The surface covered by this binder combined a hydrophobic patch, an exposed strand edge and a rim of charged residues. It belonged to a Mov34/MPN/PAD-1 family protein from Porphyromonas, possibly a single domain of it.

Target sequence: MKYKLPFRGLSLKIEDKLLEYMYSKALDAYPNEVGGMLAGRYESKNSAIVEHIVMPKAISGTPNEFVRNIAGLEELWSELKNKGIEYLGEWHTHPNGSSHYSSTDLNAMSEVVKDNNVSILNPILLILSLDKTRVKEHHVYLYDSSRLFIFQKDNE

The 73-residue minibinder laid its helix across the patch and ran its third strand along the edge.

Starting sequence: SERDLLRLAANYLALLIRRKYGDIRVSVFLRSGSISSDGYLLRATYEVRFRVGDEEYTVIWEVEVVSPEPIEQ

Predicted starting complex, target first:
């Protein structure tokens, strides 16, 4: 699916397989919220493609630690960026709600732009609304300077 | 590649920990990973270690990564 923000001359593409995945996970988790990261690449400073979804599924932990011999993965966003894989934003669901963002959602995006490791100024936010039977709609927003702006859907 | 997507997921887990606990050091270790038979889904399990004050934490975190194209090893 394609999206545009004409005031800014911006375009965004999300591969249909990724939307299908998010729809499926939203329905599987109902009535619980789920979400994750959107990652991909910029084709230009005004055009981005979402190519990957990262969804954390479960957390478990123990008070007792065991020894591992496997070296840790160092966090380096710049190395992934050089390979055309960048943090673009996040997605989550509103079960029995609308796809309009909340003040909590806005604050969460403001915290992302403060993270010096990610180094992103304009993250996107995708919100899915659903009930028990179907995903009702989704909206995509751009964060810019303490505000969220809605993308227009651009059906070809 | 699989390696790049494993790093992508690890980076996001570290970001989530820092979002909750602040600007702390987070260590992420890969425990296992596999690609689905159709090649579009990477499932991985990570061990995430971090310290909050004097308390040290170890958590096991599962992640899925989706790709629009079959994932290369």
């Amino acid at each position: 699916m394609k999206y545009k923000l004409p005031f800014r001359g911006l375009s965004l593409k999300i591969e249909d397989k990724l939307l299908e995945y998010m729809y499926s996970k939203a329905l599987d988790a109902y009535p619980n919220e789920v979400g994750g990261m959107l990652a991909g690449r910029y084709e230009s400073k005004n055009s981005a493609i979402v190519e990957h979804i990262v969804m954390p599924k479960a957390i478990s932990g123990t008070p007792n630690e065991f020894v591992r011999n496997i070296a840790g993965l160092e966090e380096l966003w710049s190395e992934l960026k050089n390979k055309g894989i960048e943090y673009l934003g996040e997605w989550h669901t509103h079960p029995n709600g609308s796809s309009h963002y909340s003040s909590t959602d806005l604050n969460a995006m403001s915290e992302v732009v403060k993270d010096n490791n990610v180094s992103i100024l304009n993250p996107i936010l995708l919100i899915l609304s659903l009930d028990k039977t179907r995903v009702k709609e989704h909206h995509v927003y751009l964060y810019d300077s303490s505000r969220l702006f809605i993308f227009q859907k651009d059906n070809e | 590649s699989e390696r790049d997507l494993l790093r992508l997921a690890a980076n996001y887990l570290a970001l989530l920990i820092r979002r909750k606990y602040g600007d702390i050091r987070v260590s992420v270790f890969l425990r296992s990973g596999s690609i689905s038979s159709d090649g579009y889904l990477l499932r991985a399990t990570y061990e995430v270690r971090f310290r909050v004050g004097d308390e040290e934490y170890t958590v096991i975190w599962e992640v899925e990564v989706v790709s629009p194209e079959p994932i290369e090893q």

All structures and binding effects described here were computed, and experiments would be needed to confirm them. Substitutions always refer to the binder, and each variant was compared with the parent sequence, meaning the best design up to that point.

## Variant 1: Pro68Lys

Pro68, in the loop after the binder's third strand, rested against target Glu15 and Glu51. Pro68Lys was predicted to bind better and was carried forward. The lysine reached target Leu18 and formed a salt bridge and a backbone hydrogen bond with Glu51. Its positive charge and its backbone NH, which proline lacks, probably suited this acidic spot despite the nearby target Arg41.

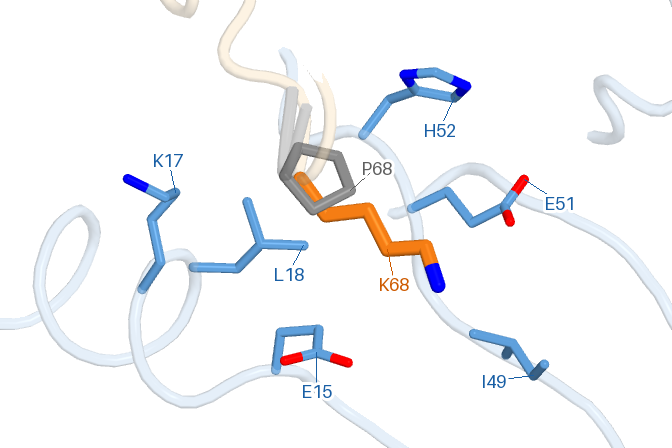
Pro68Lys, with the old side chain gray, the new one orange, and target residues including Glu15, Leu18 and Glu51 blue. Only one of the repeated predictions is pictured each time, with dashes for its possible hydrogen bonds; a bond that most other predictions lack is treated as absent in the text.

## Variant 2: Leu8Glu

Leu8Glu replaced a helix residue seated among target Met37, Ala39, His52, Val54, Leu80 and Ile85. The calculation strongly disfavored it. Glutamate stayed in the pocket and hydrogen-bonded to target His52, but that probably could not repay the cost of burying a charge among hydrophobic side chains.

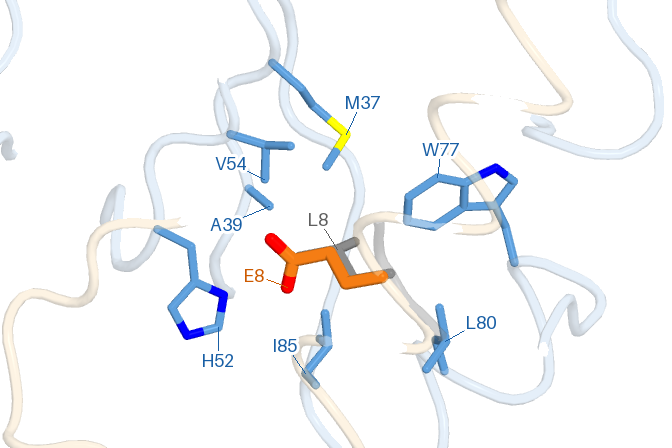
Leu8Glu among target Met37, His52, Val54 and Ile85.

## Variant 3: Ala10Gln+Tyr12Met+Trp61Tyr

In the helix, Ala10 touched target Leu73, while Tyr12 met target Gly36, Met37, Pro56 and Glu90. Strand residue Trp61 covered target Pro56 and Ile59. The variant was a much poorer predicted binder. Met12 lost tyrosine's hydrogen bond to target Gly36, Tyr61 moved onto target Lys57 and Ala58, and binder Val28 lost its backbone bond to target Leu73. No single substitution could be blamed.

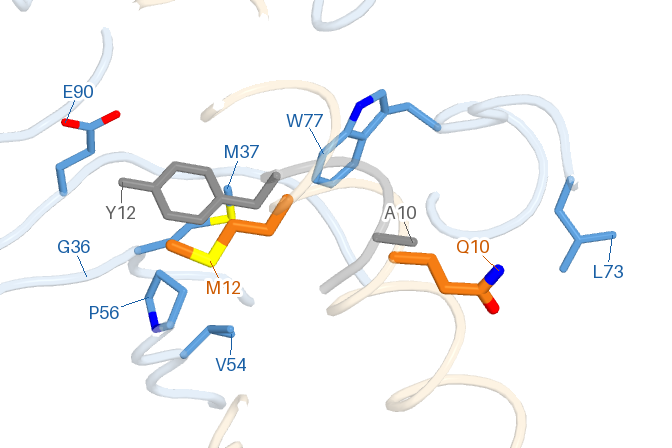
Tyr12Met+Ala10Gln near target Gly36, Met37 and Leu73.

## Variant 4: Leu8Gly+Leu30Phe+Glu62Leu

Binder Leu8 filled the pocket, Leu30 grazed target Ile70 and Leu73, and Glu62 paired with the backbone of target Lys57. Replacing them was expected to reduce affinity. The binder shifted, keeping that pairing and setting Phe30 against target Leu76. Glycine left the pocket largely empty, a plausible cause.

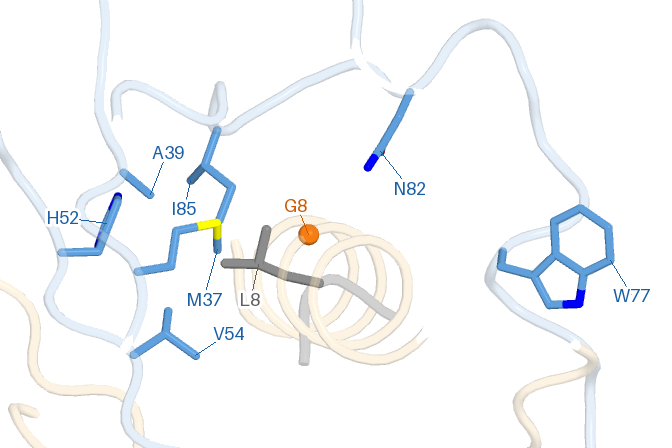
Leu8Gly near target Met37, Val54 and Asn82.

## Variant 5: Arg3Trp+Arg7His+Tyr12Lys

Along the helix, Arg3 lay near target Lys83, Arg7 engaged target Glu74, Glu79 and Leu80, and Tyr12 sat by target Met37. This combination was predicted to bind far worse. The binder settled differently, with Lys12 against target Ile70 and Leu73 and no lasting contact for Trp3 or His7. A charge at the hydrophobic patch may have encouraged the move.

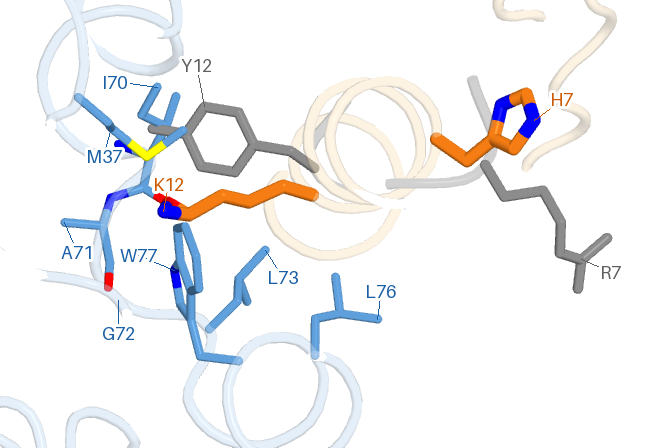
Tyr12Lys+Arg7His, with the old binder overlaid on the new pose, near target Met37, Ile70 and Leu73.

## Variant 6: Leu8Phe+Leu13Tyr+Glu47Phe

Besides pocket residue Leu8, this variant changed Leu13, which touched target Pro56, and second-strand Glu47, which touched target Val67. Predicted affinity fell sharply. Phe8 reached additional target residues, including Glu86 and Tyr87, while binder Arg7 and Ala10 lost contacts. The ring may have been too bulky for the helix to seat well, although it was not tested alone.

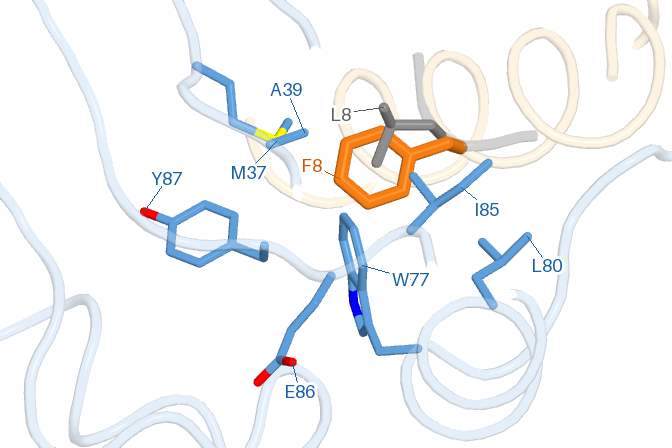
Leu8Phe among target Met37, Trp77, Ile85 and Tyr87.

## Variant 7: Trp61Tyr+Glu62Lys+Val66Phe

On the third strand, Trp61 contacted target Pro56 and Ile59, Glu62 paired with target Lys57, and Val66 leaned on target Tyr21. The calculation favored this variant, which became the parent sequence. Phe66 spread across target Lys17, Leu18 and Tyr21, Tyr61 reached target Lys57 and Ala58, and Lys62 lay against target Ile59. Fuller packing along the strand edge probably helped, with the credit undivided.

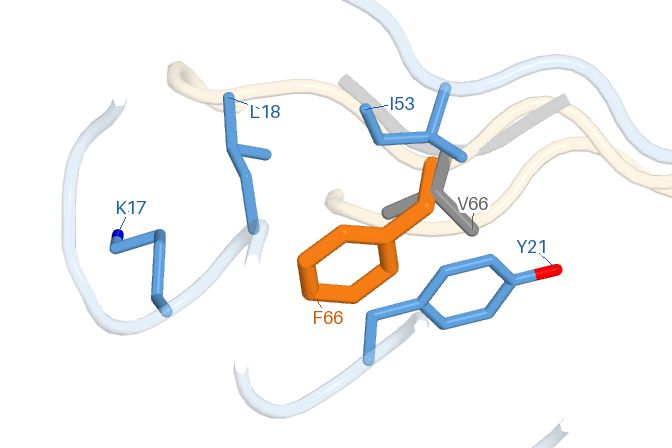
Val66Phe beside target Lys17, Leu18, Tyr21 and Ile53.

## Variant 8: Leu5Met+Arg7His+Glu64Thr

Binder Leu5 touched target His52, Arg7 bonded to the backbone of target Glu74, and Glu64 made polar contacts with target Tyr21 and Lys25. Predicted binding was about unchanged, so the parent sequence stayed. Met5 and His7 added packing, while Thr64 kept only the backbone bond to target Met55. The glutamate's side-chain contacts were either dispensable or compensated.

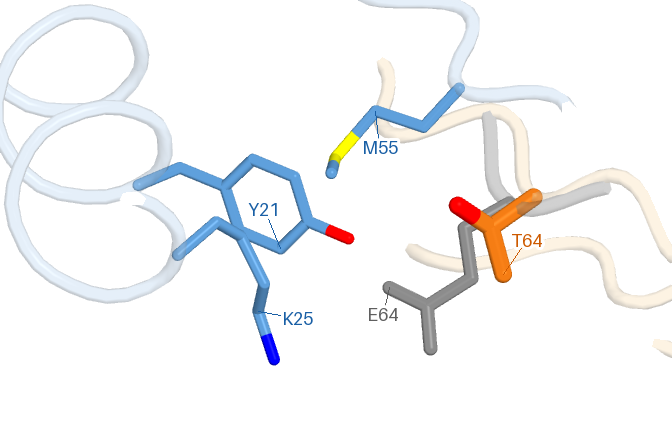
Glu64Thr beside target Tyr21, Lys25 and Met55.

## Variant 9: Arg7Gln+Thr45Ile+Thr58Val+Val59Glu

Binder Arg7 bonded to target Glu74, whereas strand residues Thr45, Thr58 and Val59 had little or no target contact. The set was expected to enhance affinity and was adopted. Gln7 kept the bond and nestled against target Leu76 and Leu80, and binder Asn11 gained a hydrogen bond to that Leu76 backbone. Better helix seating was a plausible reason, though the other substitutions, which made no stable contacts, could have acted indirectly.

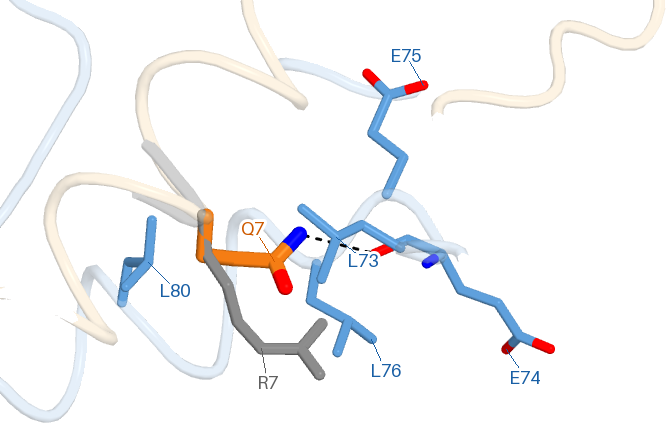
Arg7Gln near target Glu74, Leu76 and Leu80.

## Variant 10: Tyr12Phe

Tyr12Phe removed a hydroxyl that was then hydrogen-bonded to target Glu90. The calculation was indifferent, and tyrosine was retained. Phenylalanine preserved the packing and added target Tyr87, suggesting that the hydrogen bond contributed little overall.

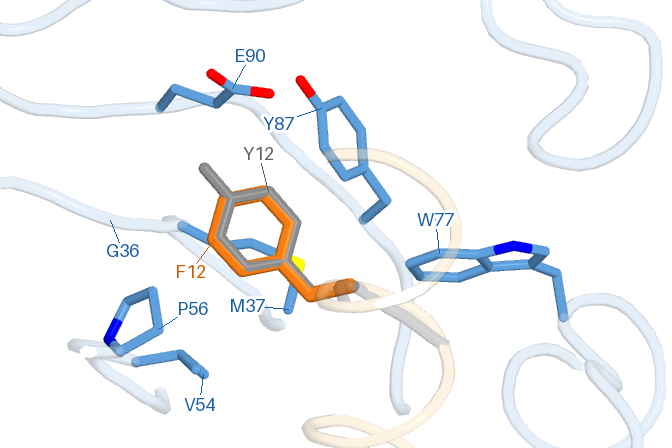
Tyr12Phe among target Met37, Pro56, Tyr87 and Glu90.

## Variant 11: Leu30Ile+Tyr46Asn+Lys68His

Binder Leu30 and Tyr46 brushed target Ile70 and Leu73, respectively, and Lys68 by then formed a salt bridge with target Glu15. The variant was heavily disfavored by the calculation. His68 exchanged that bridge for a hydrogen bond, Ile30 paired with target Phe66, and binder Asp4 and Gln7 lost contacts. Either the lost charge or the rearranged interface could have been responsible.

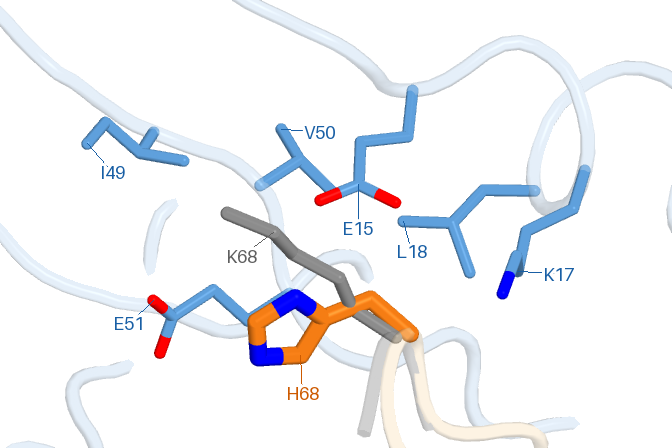
Lys68His beside target Glu15, Leu18 and Glu51.

## Variant 12: Asn11Ser+Glu47Arg+Lys68Ala

Helix residue Asn11 engaged target Glu75, Leu76 and Trp77, binder Glu47 had no regular partner, and Lys68 bridged to target Glu15. A far poorer predicted binder resulted. Arg47 gained a salt bridge with target Glu65, but Ser11 touched only target Trp77 and Ala68 lost its bridge. Those losses probably outweighed the gain.

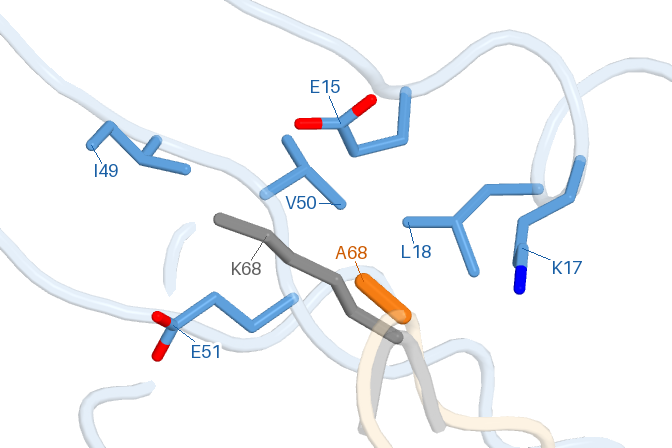
Lys68Ala beside target Glu15, Lys17 and Glu51.

## Variant 13: Arg19Met

Arg19Met replaced a helix residue salt-bridged to target Glu90. Expected affinity held steady, and the substitution was not kept. Methionine lay against target Ala108 and Val112, apparently trading the charge pair for packing of similar worth.

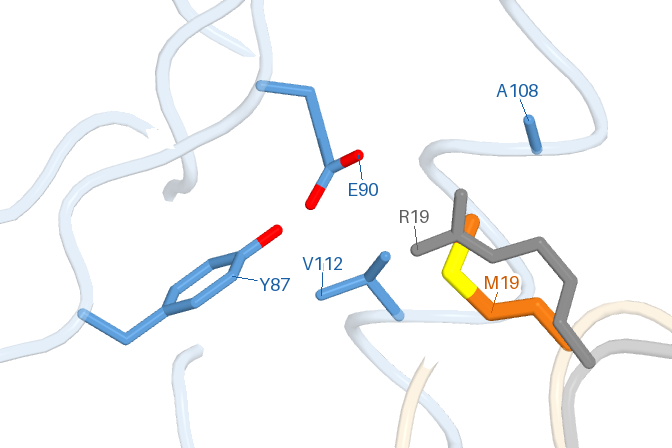
Arg19Met near target Glu90, Ala108 and Val112.

## Variant 14: Phe29Thr+Arg31Glu+Lys62Arg+Phe66Ile

Binder Phe29 rested on target Gly72, Arg31 skimmed target Val67, Lys62 met target Ile59, and Phe66 covered target Lys17, Leu18 and Tyr21. The variant was predicted to bind worse. Thr29 made only glancing contact, and Ile66 traded target Lys17 for Ile53. Since the other positions kept their contacts, losing one or both rings was the likelier cause.

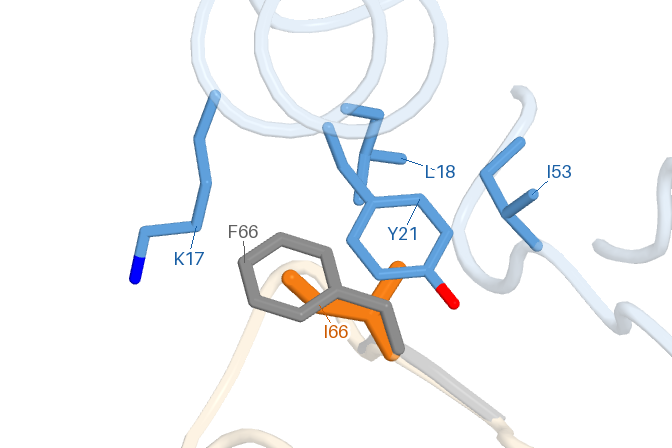
Phe66Ile beside target Lys17, Leu18, Tyr21 and Ile53.

## Variant 15: Val65Ala

Val65Ala shortened a third-strand side chain lying on target Val54. It made no appreciable difference to predicted binding, and valine stayed. Alanine scarcely reached the target, so this packing seemed minor.

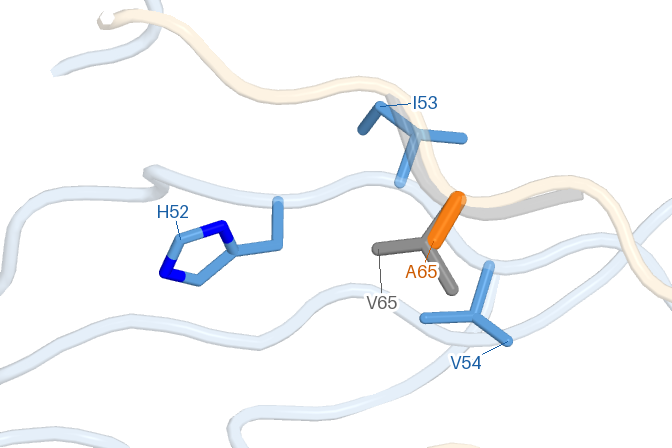
Val65Ala beside target His52, Ile53 and Val54.

## Variant 16: Tyr12Asn

Tyr12Asn removed the ring lying against target Gly36, Met37, Pro56 and Glu90. The calculation rated it level with the parent sequence, which was retained. Asparagine touched target Met37 and Val54, while binder Leu8 gained target His52 and Trp77, perhaps in compensation. Loss of this ring alone therefore seemed insufficient to explain variants 3 and 5.

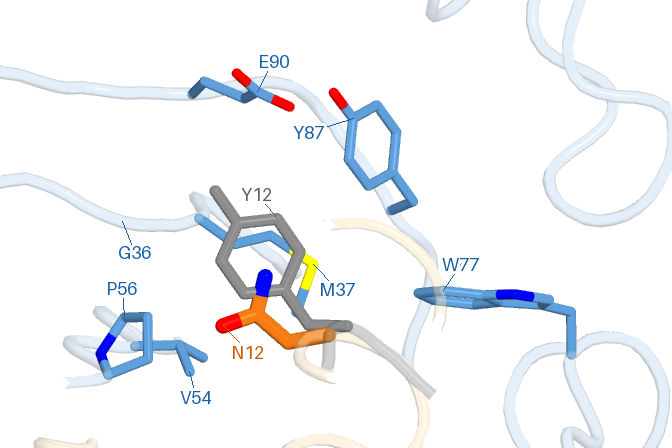
Tyr12Asn among target Met37, Val54, Pro56 and Glu90.

## Variant 17: Gln7Glu+Leu8Val+Asn11Ser+Arg18Ala

Binder Gln7 and Asn11 hydrogen-bonded to the target backbone, Leu8 occupied the pocket, and Arg18 bridged target Glu75 and Asp115. The substitutions were expected to reduce affinity greatly and were dropped. Val8 reached only target Leu80 and Ile85, and those hydrogen bonds and bridges disappeared. A new salt bridge from Glu7 to target Lys83 apparently could not offset the combined losses.

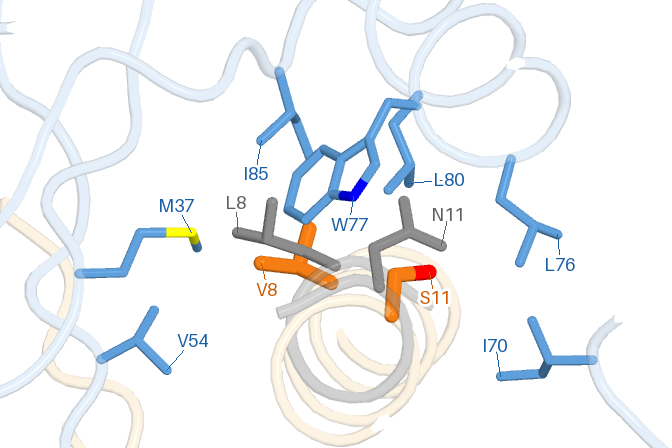
Leu8Val+Asn11Ser near target Leu76, Trp77, Leu80 and Ile85.

## The best design and what the predictions favored

Variant 9 was the best design, with a confidently modelled interface and far better predicted binding than the start. It carried Arg7Gln+Thr45Ile+Thr58Val+Val59Glu+Trp61Tyr+Glu62Lys+Val66Phe+Pro68Lys.

Final sequence: SERDLLQLAANYLALLIRRKYGDIRVSVFLRSGSISSDGYLLRAIYEVRFRVGDEEYVEIYKVEVFSKEPIEQ

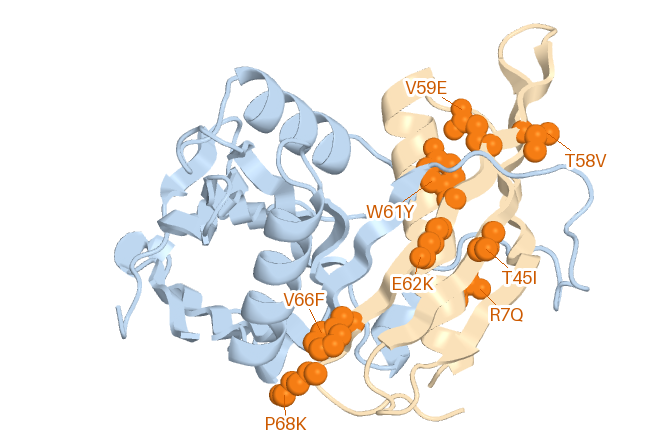
The final complex, with the target pale blue, the binder pale orange and the substituted side chains as orange spheres.

On the binder's helix, the predictions favored leucine at position 8, in the pocket around target Met37, Val54 and Ile85. Charge there was strongly disfavored, and larger or smaller residues appeared only in poorer combinations. Beside it, the preferred design used the amides Gln7 and Asn11 to reach the target backbone, and Arg18 to meet the acidic rim.

Along the strand edge, the predictions favored backbone pairing supported by Tyr61, Lys62 and an aromatic Phe66, which were introduced as a group. They also favored lysine at position 68 near target Glu15 and Glu51, the only gain traced to a single substitution. Binder positions 12, 19, 64 and 65 tolerated some change, although methionine or lysine at 12 came only in strongly disfavored variants. The calculations argued most against disturbing Leu8, and against combinations that removed the charge at 68 or stripped the helix of its polar contacts.